# Refining a nanobody against a baseplate J/gp47 family protein

The starting design is a 116-residue nanobody set against a largely helical surface of a bacterial baseplate J/gp47 family protein. Every structure and binding outcome here comes from computation rather than experiment.

Target sequence: DAVRPVGSTFGVFAPVLVTANEAMATTTASGYKHAAIVALVQAAVQSYINGLVIGQTLPYTKLSQLAYGASPAVTNVTGITLNGGTADLTATNQQVIKAGTISVT

Starting nanobody: QVQLVESGGGLVRTGGSLRLSCAASGSMLAALPVKWYRQAPGLQREWIATISIEGSAEYASSVEGRFTGSRENEETVYLYLNNLEPEDTAVYYCEVYLYFLKRNYWGQGTQVTVSS

The two are predicted to dock like this:
Amino acid sequence: DAVRPVGSTFGVFAPVLVTANEAMATTTASGYKHAAIVALVQAAVQSYINGLVIGQTLPYTKLSQLAYGASPAVTNVTGITLNGGTADLTATNQQVIKAGTISVT
Amino acid sequence: QVQLVESGGGLVRTGGSLRLSCAASGSMLAALPVKWYRQAPGLQREWIATISIEGSAEYASSVEGRFTGSRENEETVYLYLNNLEPEDTAVYYCEVYLYFLKRNYWGQGTQVTVSS
Repeated sequence: DAVRPVGSTFGVFAPVLVTANEAMATTTASGYKHAAIVALVQAAVQSYINGLVIGQTLPYTKLSQLAYGASPAVTNVTGITLNGGTADLTATNQQVIKAGTISVT
Repeated sequence: QVQLVESGGGLVRTGGSLRLSCAASGSMLAALPVKWYRQAPGLQREWIATISIEGSAEYASSVEGRFTGSRENEETVYLYLNNLEPEDTAVYYCEVYLYFLKRNYWGQGTQVTVSS
């Protein structure tokens, strides 16, 4: 077992992008325009996903929390998919998740 | 991500008028109260108006009667500045509270300059 002194090495590699495509349907409290609430939900979901760091998982159920957290006018969320399913989207320490299609109806 | 943009500033003479616009990504402003602030050089930012989701407005006493906020469509919030005076010279900002960020958010502002 040879010991080789190696100076401190530090490398910055461009991560591999893992695209998150999500879909969901929302309902909106009376007194609010649905399209405006949809825009807020889209912004909330996109902002969260694009803020994830290398290696950070996007849990499937986080999408529900993000929708309700976008506005108190969101009264229900259904039909949530993440890349066509309900599994969490994982990332290795060489990958970062980024938003792809963010579909909210 | 979210982009909030103020526009409509410029150089006007005393007594002149301008219309400022506040827009955000998509139509989200239709679901958000919008506040207007201004900041003159060397002074603290000053609240000047709040336009509710329904379109009603409250104003600071310094601008009441001269400034009018309105919602004329589902995407843009306006602030009409009338009878402008040199003291109105400032950078004007619109501000919203974004629940999902749990903080207030402003754009880069739009410059209003009122000459004698």

Residues are numbered sequentially along each chain, not by an antibody scheme. In the binder's CDR1 loop, M28 rests on target A39 and L40, and L32 also meets L40. In CDR3, Y99 lies against target G69, A70 and P72, while F100 covers A43, A44 and A70. From the framework, Q1 touches target S47, and E74 forms a salt bridge with target K33, a loop residue.

Each trial makes swaps in the binder and is compared with the reference, the best design so far.

## Trial 1: S27P + S56E

S27P + S56E is flagged as a predicted affinity gain. In CDR1, S27 only grazes target A35, A36 and A39, whereas P27 sits firmly against them. Proline offers a compact nonpolar ring and stiffens the backbone, which plausibly suits this alanine-rich stretch of helix. Position 56, in CDR2, has no lasting target contact as either residue. Proline is the likelier contributor, although the pairing leaves that unproven. Both swaps enter the reference.

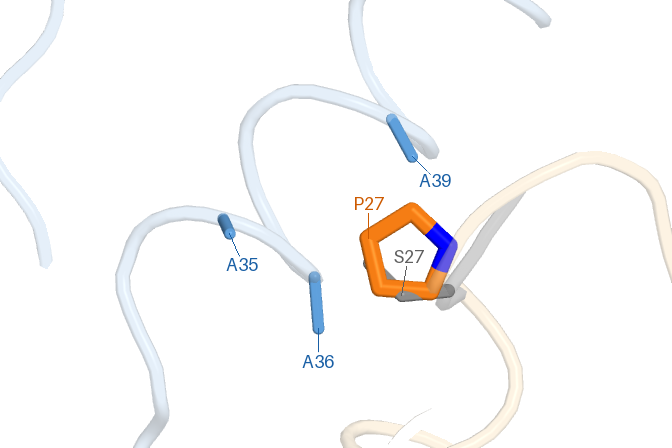
S27P beside target A35, A36 and A39, with the old side chain gray, the new one orange and target residues blue. Throughout, dashed lines are the polar contacts of just the one model drawn; a bond that most other predictions lack is treated as absent in the text.

## Trial 2: A30I + F100L

With A30I + F100L, the modelled complex seems far more loosely bound. In the reference, CDR1's A30 brushes target A36, and F100 spans target A43, A44 and A70. The variant cannot be placed reliably, so its contacts are unknown. Both swaps remain hydrophobic, which suggests that shape matters as well as chemistry. Neither is kept.

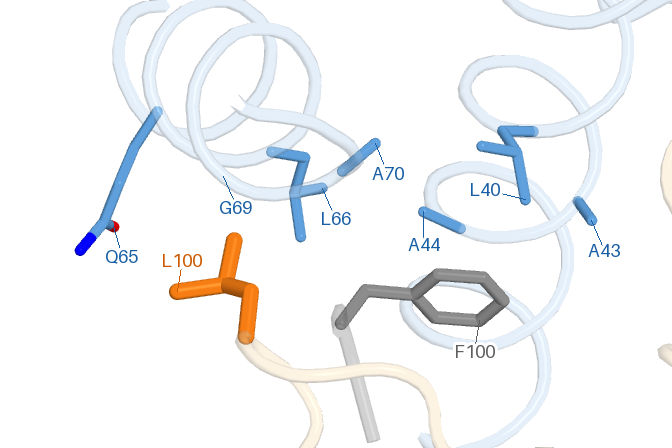
F100L near target A43, A44 and A70.

## Trial 3: Y99M + Y105F

In the presence of Y99M + Y105F, predicted binding appears enhanced. In the current reference, Y99 leans only on target P72, while M99 reaches along G69, A70, S71 and P72. A flexible chain may follow these small residues more closely than a rigid ring does. Position 105, also in CDR3, makes no steady contact before or after losing its hydroxyl. Both swaps are carried forward.

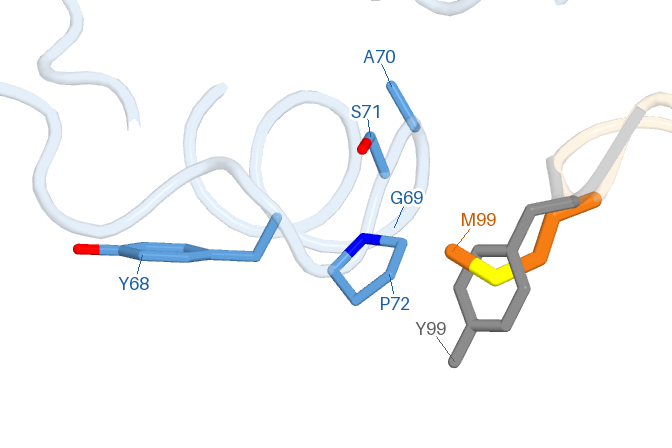
Y99M alongside target G69, A70, S71 and P72.

## Trial 4: M99I + F100W

M99I + F100W is flagged as a predicted affinity loss. The shorter, branched I99 only skims the target stretch from G69 to P72 that methionine covers. W100 keeps phenylalanine's contacts with target A43, A44 and A70 and adds L40. That wider reach may fail to repay the loosening at 99, or the larger ring may itself fit poorly. The reference stands.

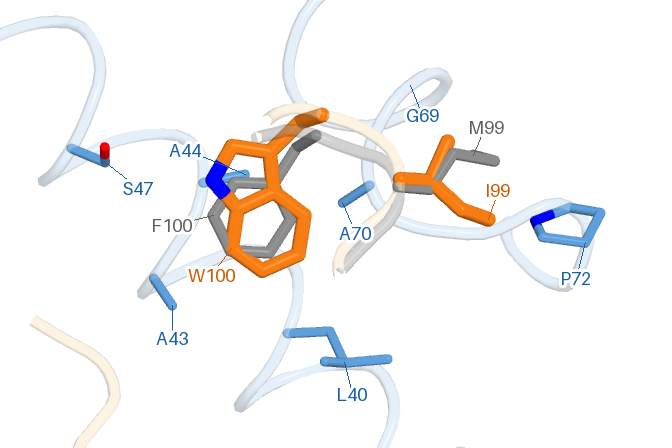
M99I + F100W with target L40, A43, A44, G69, A70 and P72.

## Trial 5: A30P + F100I

With A30P + F100I, the complex seems more loosely bound in the model. P30 settles on target A36, which alanine only brushes. I100 leaves target A43 and A44 for L66 and G69, keeping A70. Binder M28 picks up target A43, and binder L98 picks up L40 and A44. However, binder P27 loses target A35 and A36, and binder M99 loses G69. A second proline may reshape CDR1 at the expense of the first. The pair is dropped.

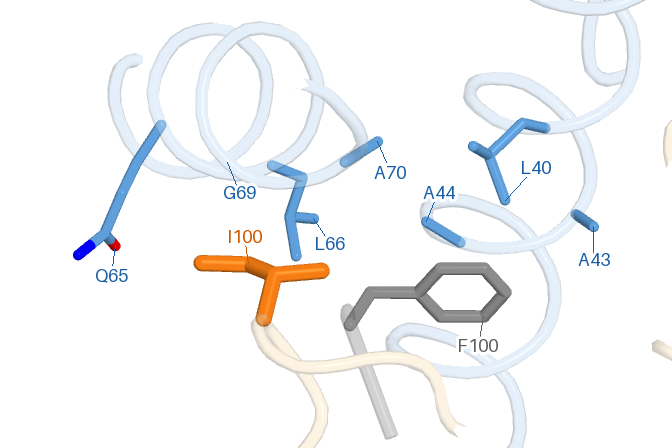
F100I among target A43, A44, L66, G69 and A70.

## Trial 6: M28F + A30V

In the presence of M28F + A30V, computed binding appears greatly diminished. Locally, the swaps look reasonable. F28 touches target A39 and L40, where M28 in this reference touches only L40, and V30 presses on target K33, which alanine merely grazes. Yet binder P27 again loses target A35 and A36. The added bulk may shift CDR1 along the helix, so that new contacts come at the price of existing ones. The reference is unchanged.

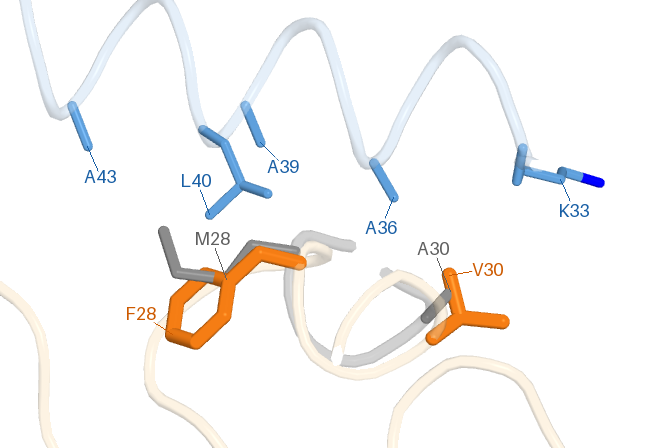
M28F + A30V near target K33, A36, A39 and L40.

## Trial 7: P27S + I53V

P27S + I53V is flagged as a predicted drop in affinity. The restored serine hydrogen-bonds to the backbone of target A35 but gives up proline's nonpolar fit against A35, A36 and A39. In CDR2, shortening I53 to valine removes a contact with target Y32. The result agrees with trial 1 in favoring proline, though the loss at 53 could also account for it. P27 and I53 stay.

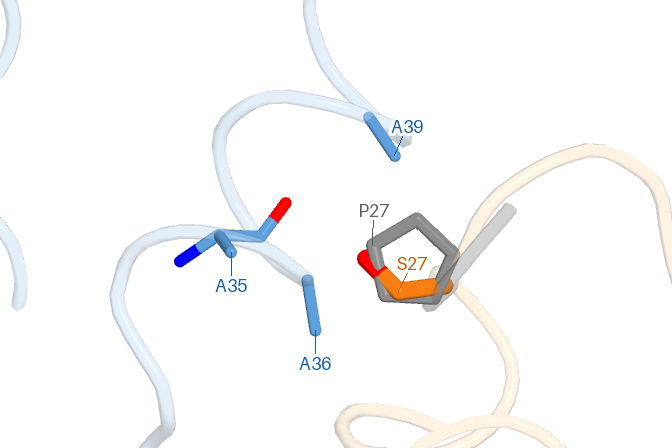
P27S beside target A35, A36 and A39.

## Trial 8: A31M + M99L

With A31M + M99L, the predicted complex seems much more loosely bound. In the reference, CDR1's A31 sits against target A36, and M99 follows target G69 through P72. No dependable binding geometry emerges for the variant. A space that suits alanine may be too tight for methionine, though leucine's branching at 99 could also contribute. Both swaps are discarded.

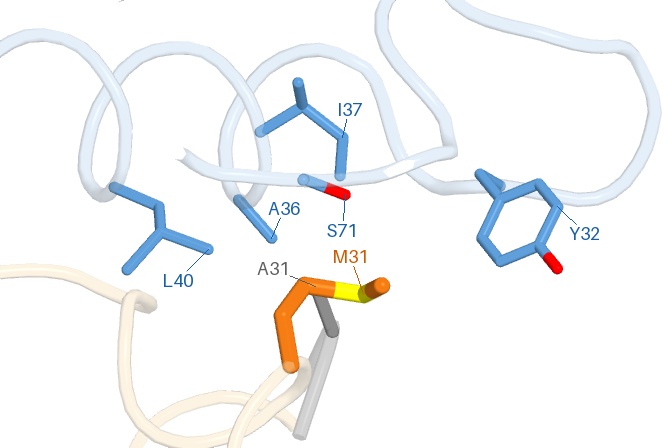
A31M near target Y32, A36, I37 and L40.

## Trial 9: P27F + L32I

In the presence of P27F + L32I, modelled binding appears sharply diminished. The swaps alter two CDR1 contacts, P27 on target A35, A36 and A39, and L32 on target L40. The variant's position is too uncertain to assign new ones. Phenylalanine adds bulk and releases proline's backbone constraint, while isoleucine moves a branch closer to the backbone, and either could unsettle the loop. The reference stands.

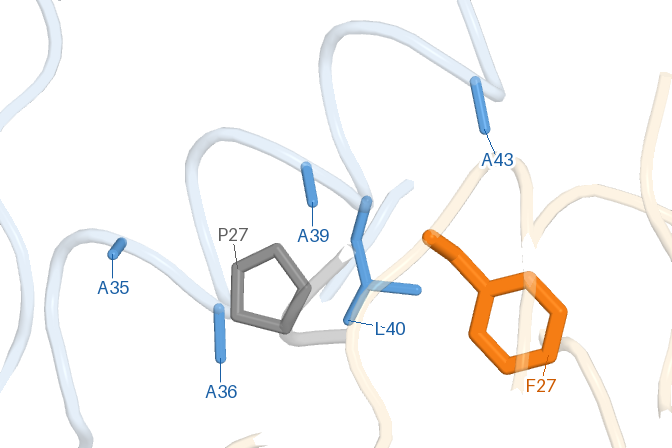
P27F, laid onto the reference pose, with target A35, A36 and A39.

## Trial 10: A31L + F100Y

A31L + F100Y is flagged as a large predicted affinity loss. The model finds no trustworthy placement to compare with A31 on target A36 or F100 on target A43, A44 and A70. As in trial 8, position 31 grows, so crowding is a reasonable suspicion. Tyrosine also brings a hydroxyl to a nonpolar patch, where it may lack a partner. Neither swap is retained.

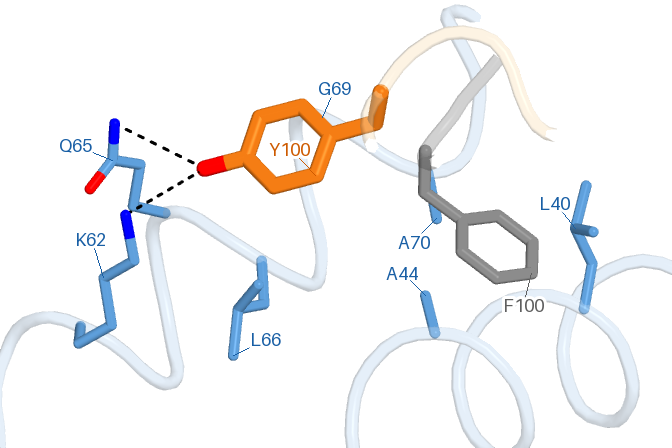
F100Y near target L40, A44, L66, G69 and A70.

## Trial 11: M99H + F100V

With M99H + F100V, the modelled complex seems more tightly bound. H99 gives up methionine's contacts and makes no steady ones of its own. V100 moves off target A43 and A44 to nestle against L66, G69 and A70. Elsewhere, binder M28 gains target A43, binder A31 gains target L40, and binder Q1 forms a backbone hydrogen bond with target Q46.

The smaller residue at 100 may let the rest of the nanobody settle closer. I100 occupies the same patch in trial 5, but there P27 loses contacts, which does not happen here. The credit belongs to the pair, and both swaps join the reference.

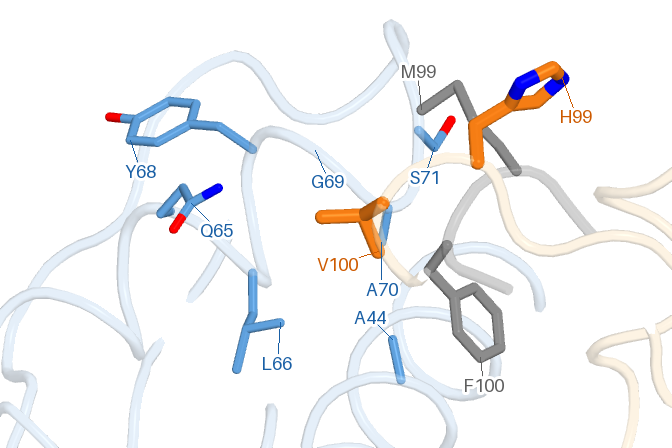
M99H + F100V with target L66, G69, A70 and S71.

## Trial 12: L101V + R103H

In the presence of L101V + R103H, predicted binding appears diminished. Both positions lie in CDR3. V101 touches target Y48 as leucine does, and H103 grazes target S47 as arginine does. Binder L98 even gains target A43. The contacts do not explain the decline, and the pair is set aside.

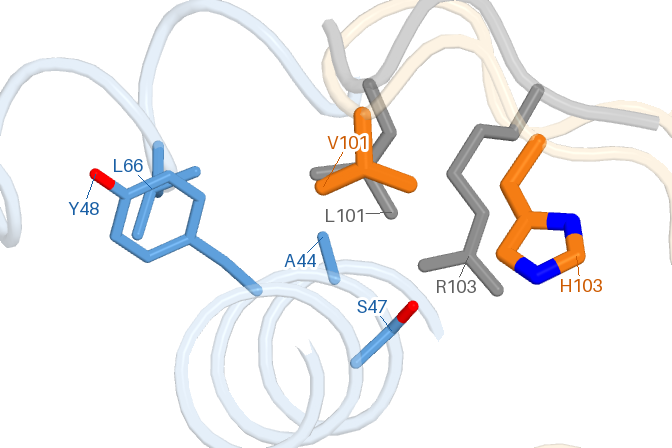
L101V + R103H beside target S47 and Y48.

## Trial 13: P27Y + L101Y

P27Y + L101Y is flagged as a steep fall in predicted affinity. Tyrosines replace both the proline on target A35, A36 and A39 and the leucine on target Y48, and the variant has no reliable docked arrangement. The result echoes trial 9, which also puts an aromatic ring at 27, although either tyrosine could be responsible here. The reference is unchanged.

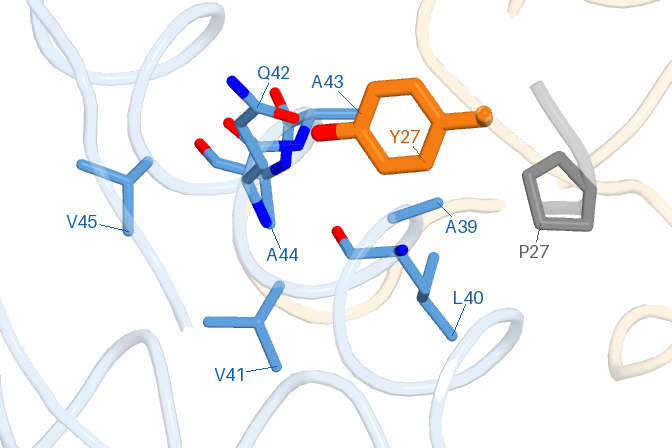
P27Y, laid onto the reference pose, with target A39, L40 and A43.

## Trial 14: V100M + L101Y

With V100M + L101Y, the computed complex seems more loosely bound. M100 trades valine's patch on target L66, G69 and A70 for L40, A43 and A44, and forms a backbone-to-backbone hydrogen bond with G69. Y101 exchanges contact with target Y48 for a hydrogen bond to S47. Binder I53 meets target Y32, and binder H99 meets G69 and A70.

However, the contacts that binder Q1, M28 and A31 gain in trial 11 all disappear, consistent with a longer residue at 100 undoing the closer fit. Because Y101 permits a defined complex here, P27Y becomes the stronger suspect in trial 13. Neither swap is kept.

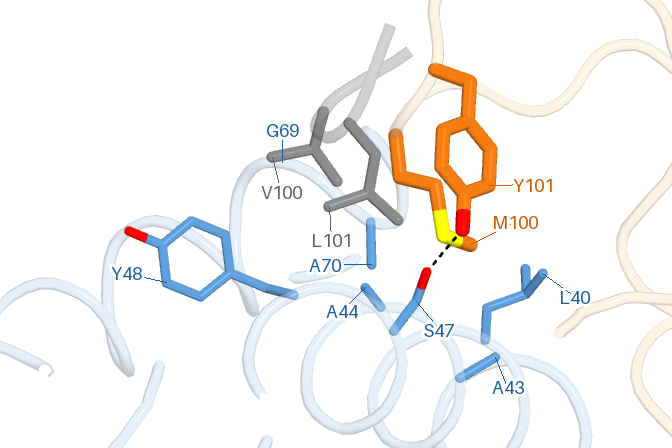
V100M + L101Y among target L40, A43, A44, S47, Y48 and G69.

## Trial 15: M28Y + L32F

In the presence of M28Y + L32F, predicted binding appears severely diminished. In the reference, M28 covers target A39, L40 and A43, and L32 shares L40. The model cannot seat the variant with confidence. Two rigid rings may crowd the protruding target leucine, a reading consistent with the poor showing of the F28 variant in trial 6. Both swaps are dropped.

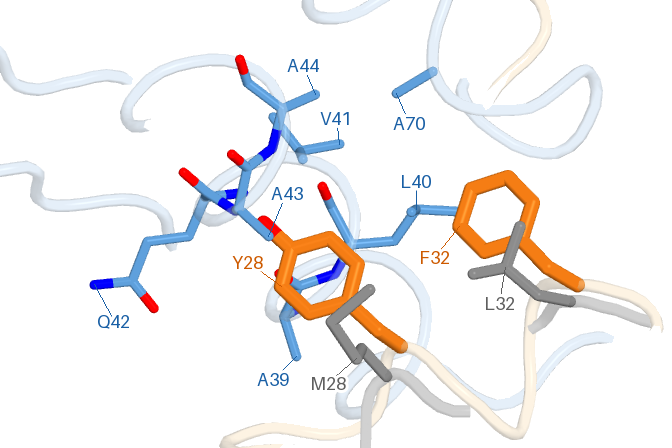
M28Y + L32F, laid onto the reference pose, near target A39, L40 and A43.

## Trial 16: L98N + V100E

L98N + V100E is flagged as a major predicted affinity loss. In the reference's CDR3, L98 lies on target L40 and A44, and V100 on target L66, G69 and A70. The variant's placement is unresolved. Burying an amide and a carboxylate against these nonpolar surfaces would strip away their water with little in return, a likely source of the penalty. L98 and V100 remain.

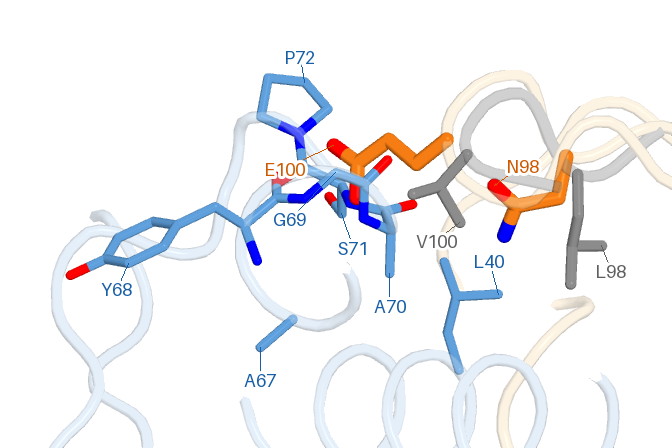
L98N + V100E, laid onto the reference pose, with target L40, G69 and A70.

## Trial 17: P27L + R103T

With P27L + R103T, the modelled complex seems far more loosely bound, and no credible pose shows its contacts. Since R103 only brushes target S47, suspicion falls mainly on losing proline's fit against target A35, A36 and A39. Leucine is nonpolar too, so compactness or backbone shape probably matters at 27. The reference stands.

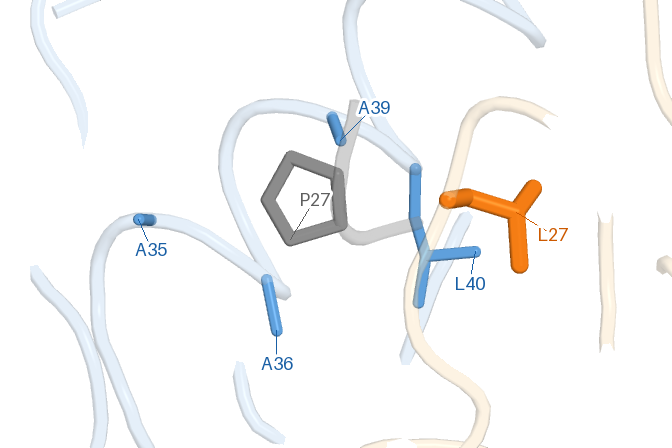
P27L beside target A35, A36, A39 and L40.

## Trial 18: A31S + F105L

In the presence of A31S + F105L, computed binding appears markedly diminished. A31 fits against target A36 and L40, whereas S31 only skims A36, I37 and L40. L105 loses phenylalanine's faint touch on target S47. Binder V2 gains target A43, and binder L101 gains A44 and S47, but binder L98 leaves L40 and A44, and Q1 loses its hydrogen bond to target Q46. Serine is close to alanine in size, so its polarity may be the problem, though F105L could share in the shift. Neither swap is carried forward.

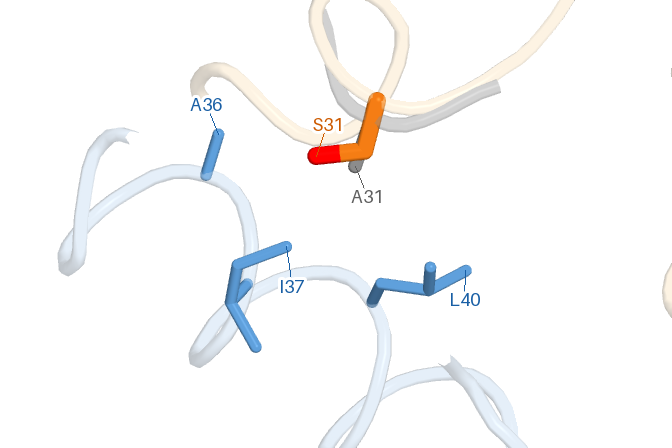
A31S near target A36, I37 and L40.

## The resulting design

The best design overall comes from trial 11. It differs from the start by S27P + S56E + Y99H + F100V + Y105F. It is predicted to bind far better than the starting nanobody, and its interface is modelled with confidence.

Final nanobody: QVQLVESGGGLVRTGGSLRLSCAASGPMLAALPVKWYRQAPGLQREWIATISIEGEAEYASSVEGRFTGSRENEETVYLYLNNLEPEDTAVYYCEVYLHVLKRNFWGQGTQVTVSS

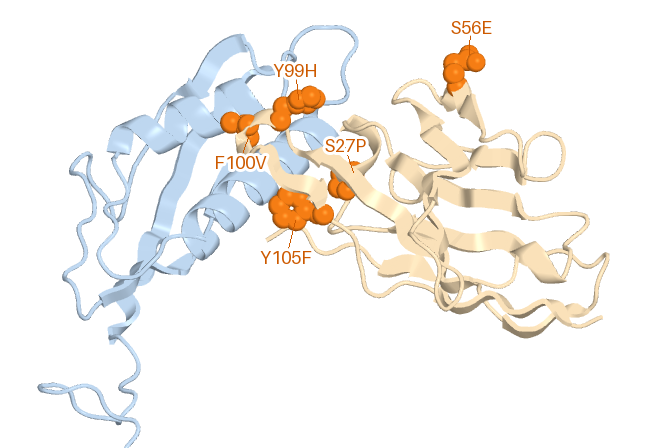
The whole final complex, with the target pale blue, the binder pale orange and the side chains that differ from the start as orange spheres.

## What this target wants from a binder

The predictions favor compact, nonpolar side chains fitted closely to the target's alanine-rich helices. Since every trial pairs two swaps, preferences at single positions remain inferences.

In CDR1, the favored residues are proline at 27 against target A35, A36 and A39, and alanine at 31 against A36 and L40. A flexible methionine at 28 and leucine at 32 complete the cover around target L40. In CDR3, the models favor leucine at 98 on target L40 and A44, a small valine at 100 on L66, G69 and A70, and leucine at 101 on Y48. Position 99 need not touch the target, at least when histidine accompanies V100.

Polar contacts come from the framework. Binder Q1 and V2 make backbone hydrogen bonds with target Q46 and S47, and binder E74 forms a salt bridge with target K33.

The predictions argue against aromatic bulk in CDR1, replacing P27, enlarging A30 or A31, and placing polar side chains at 31, 98 or 100. They also warn against judging a swap by its own new contacts, which can come at the cost of the fit elsewhere.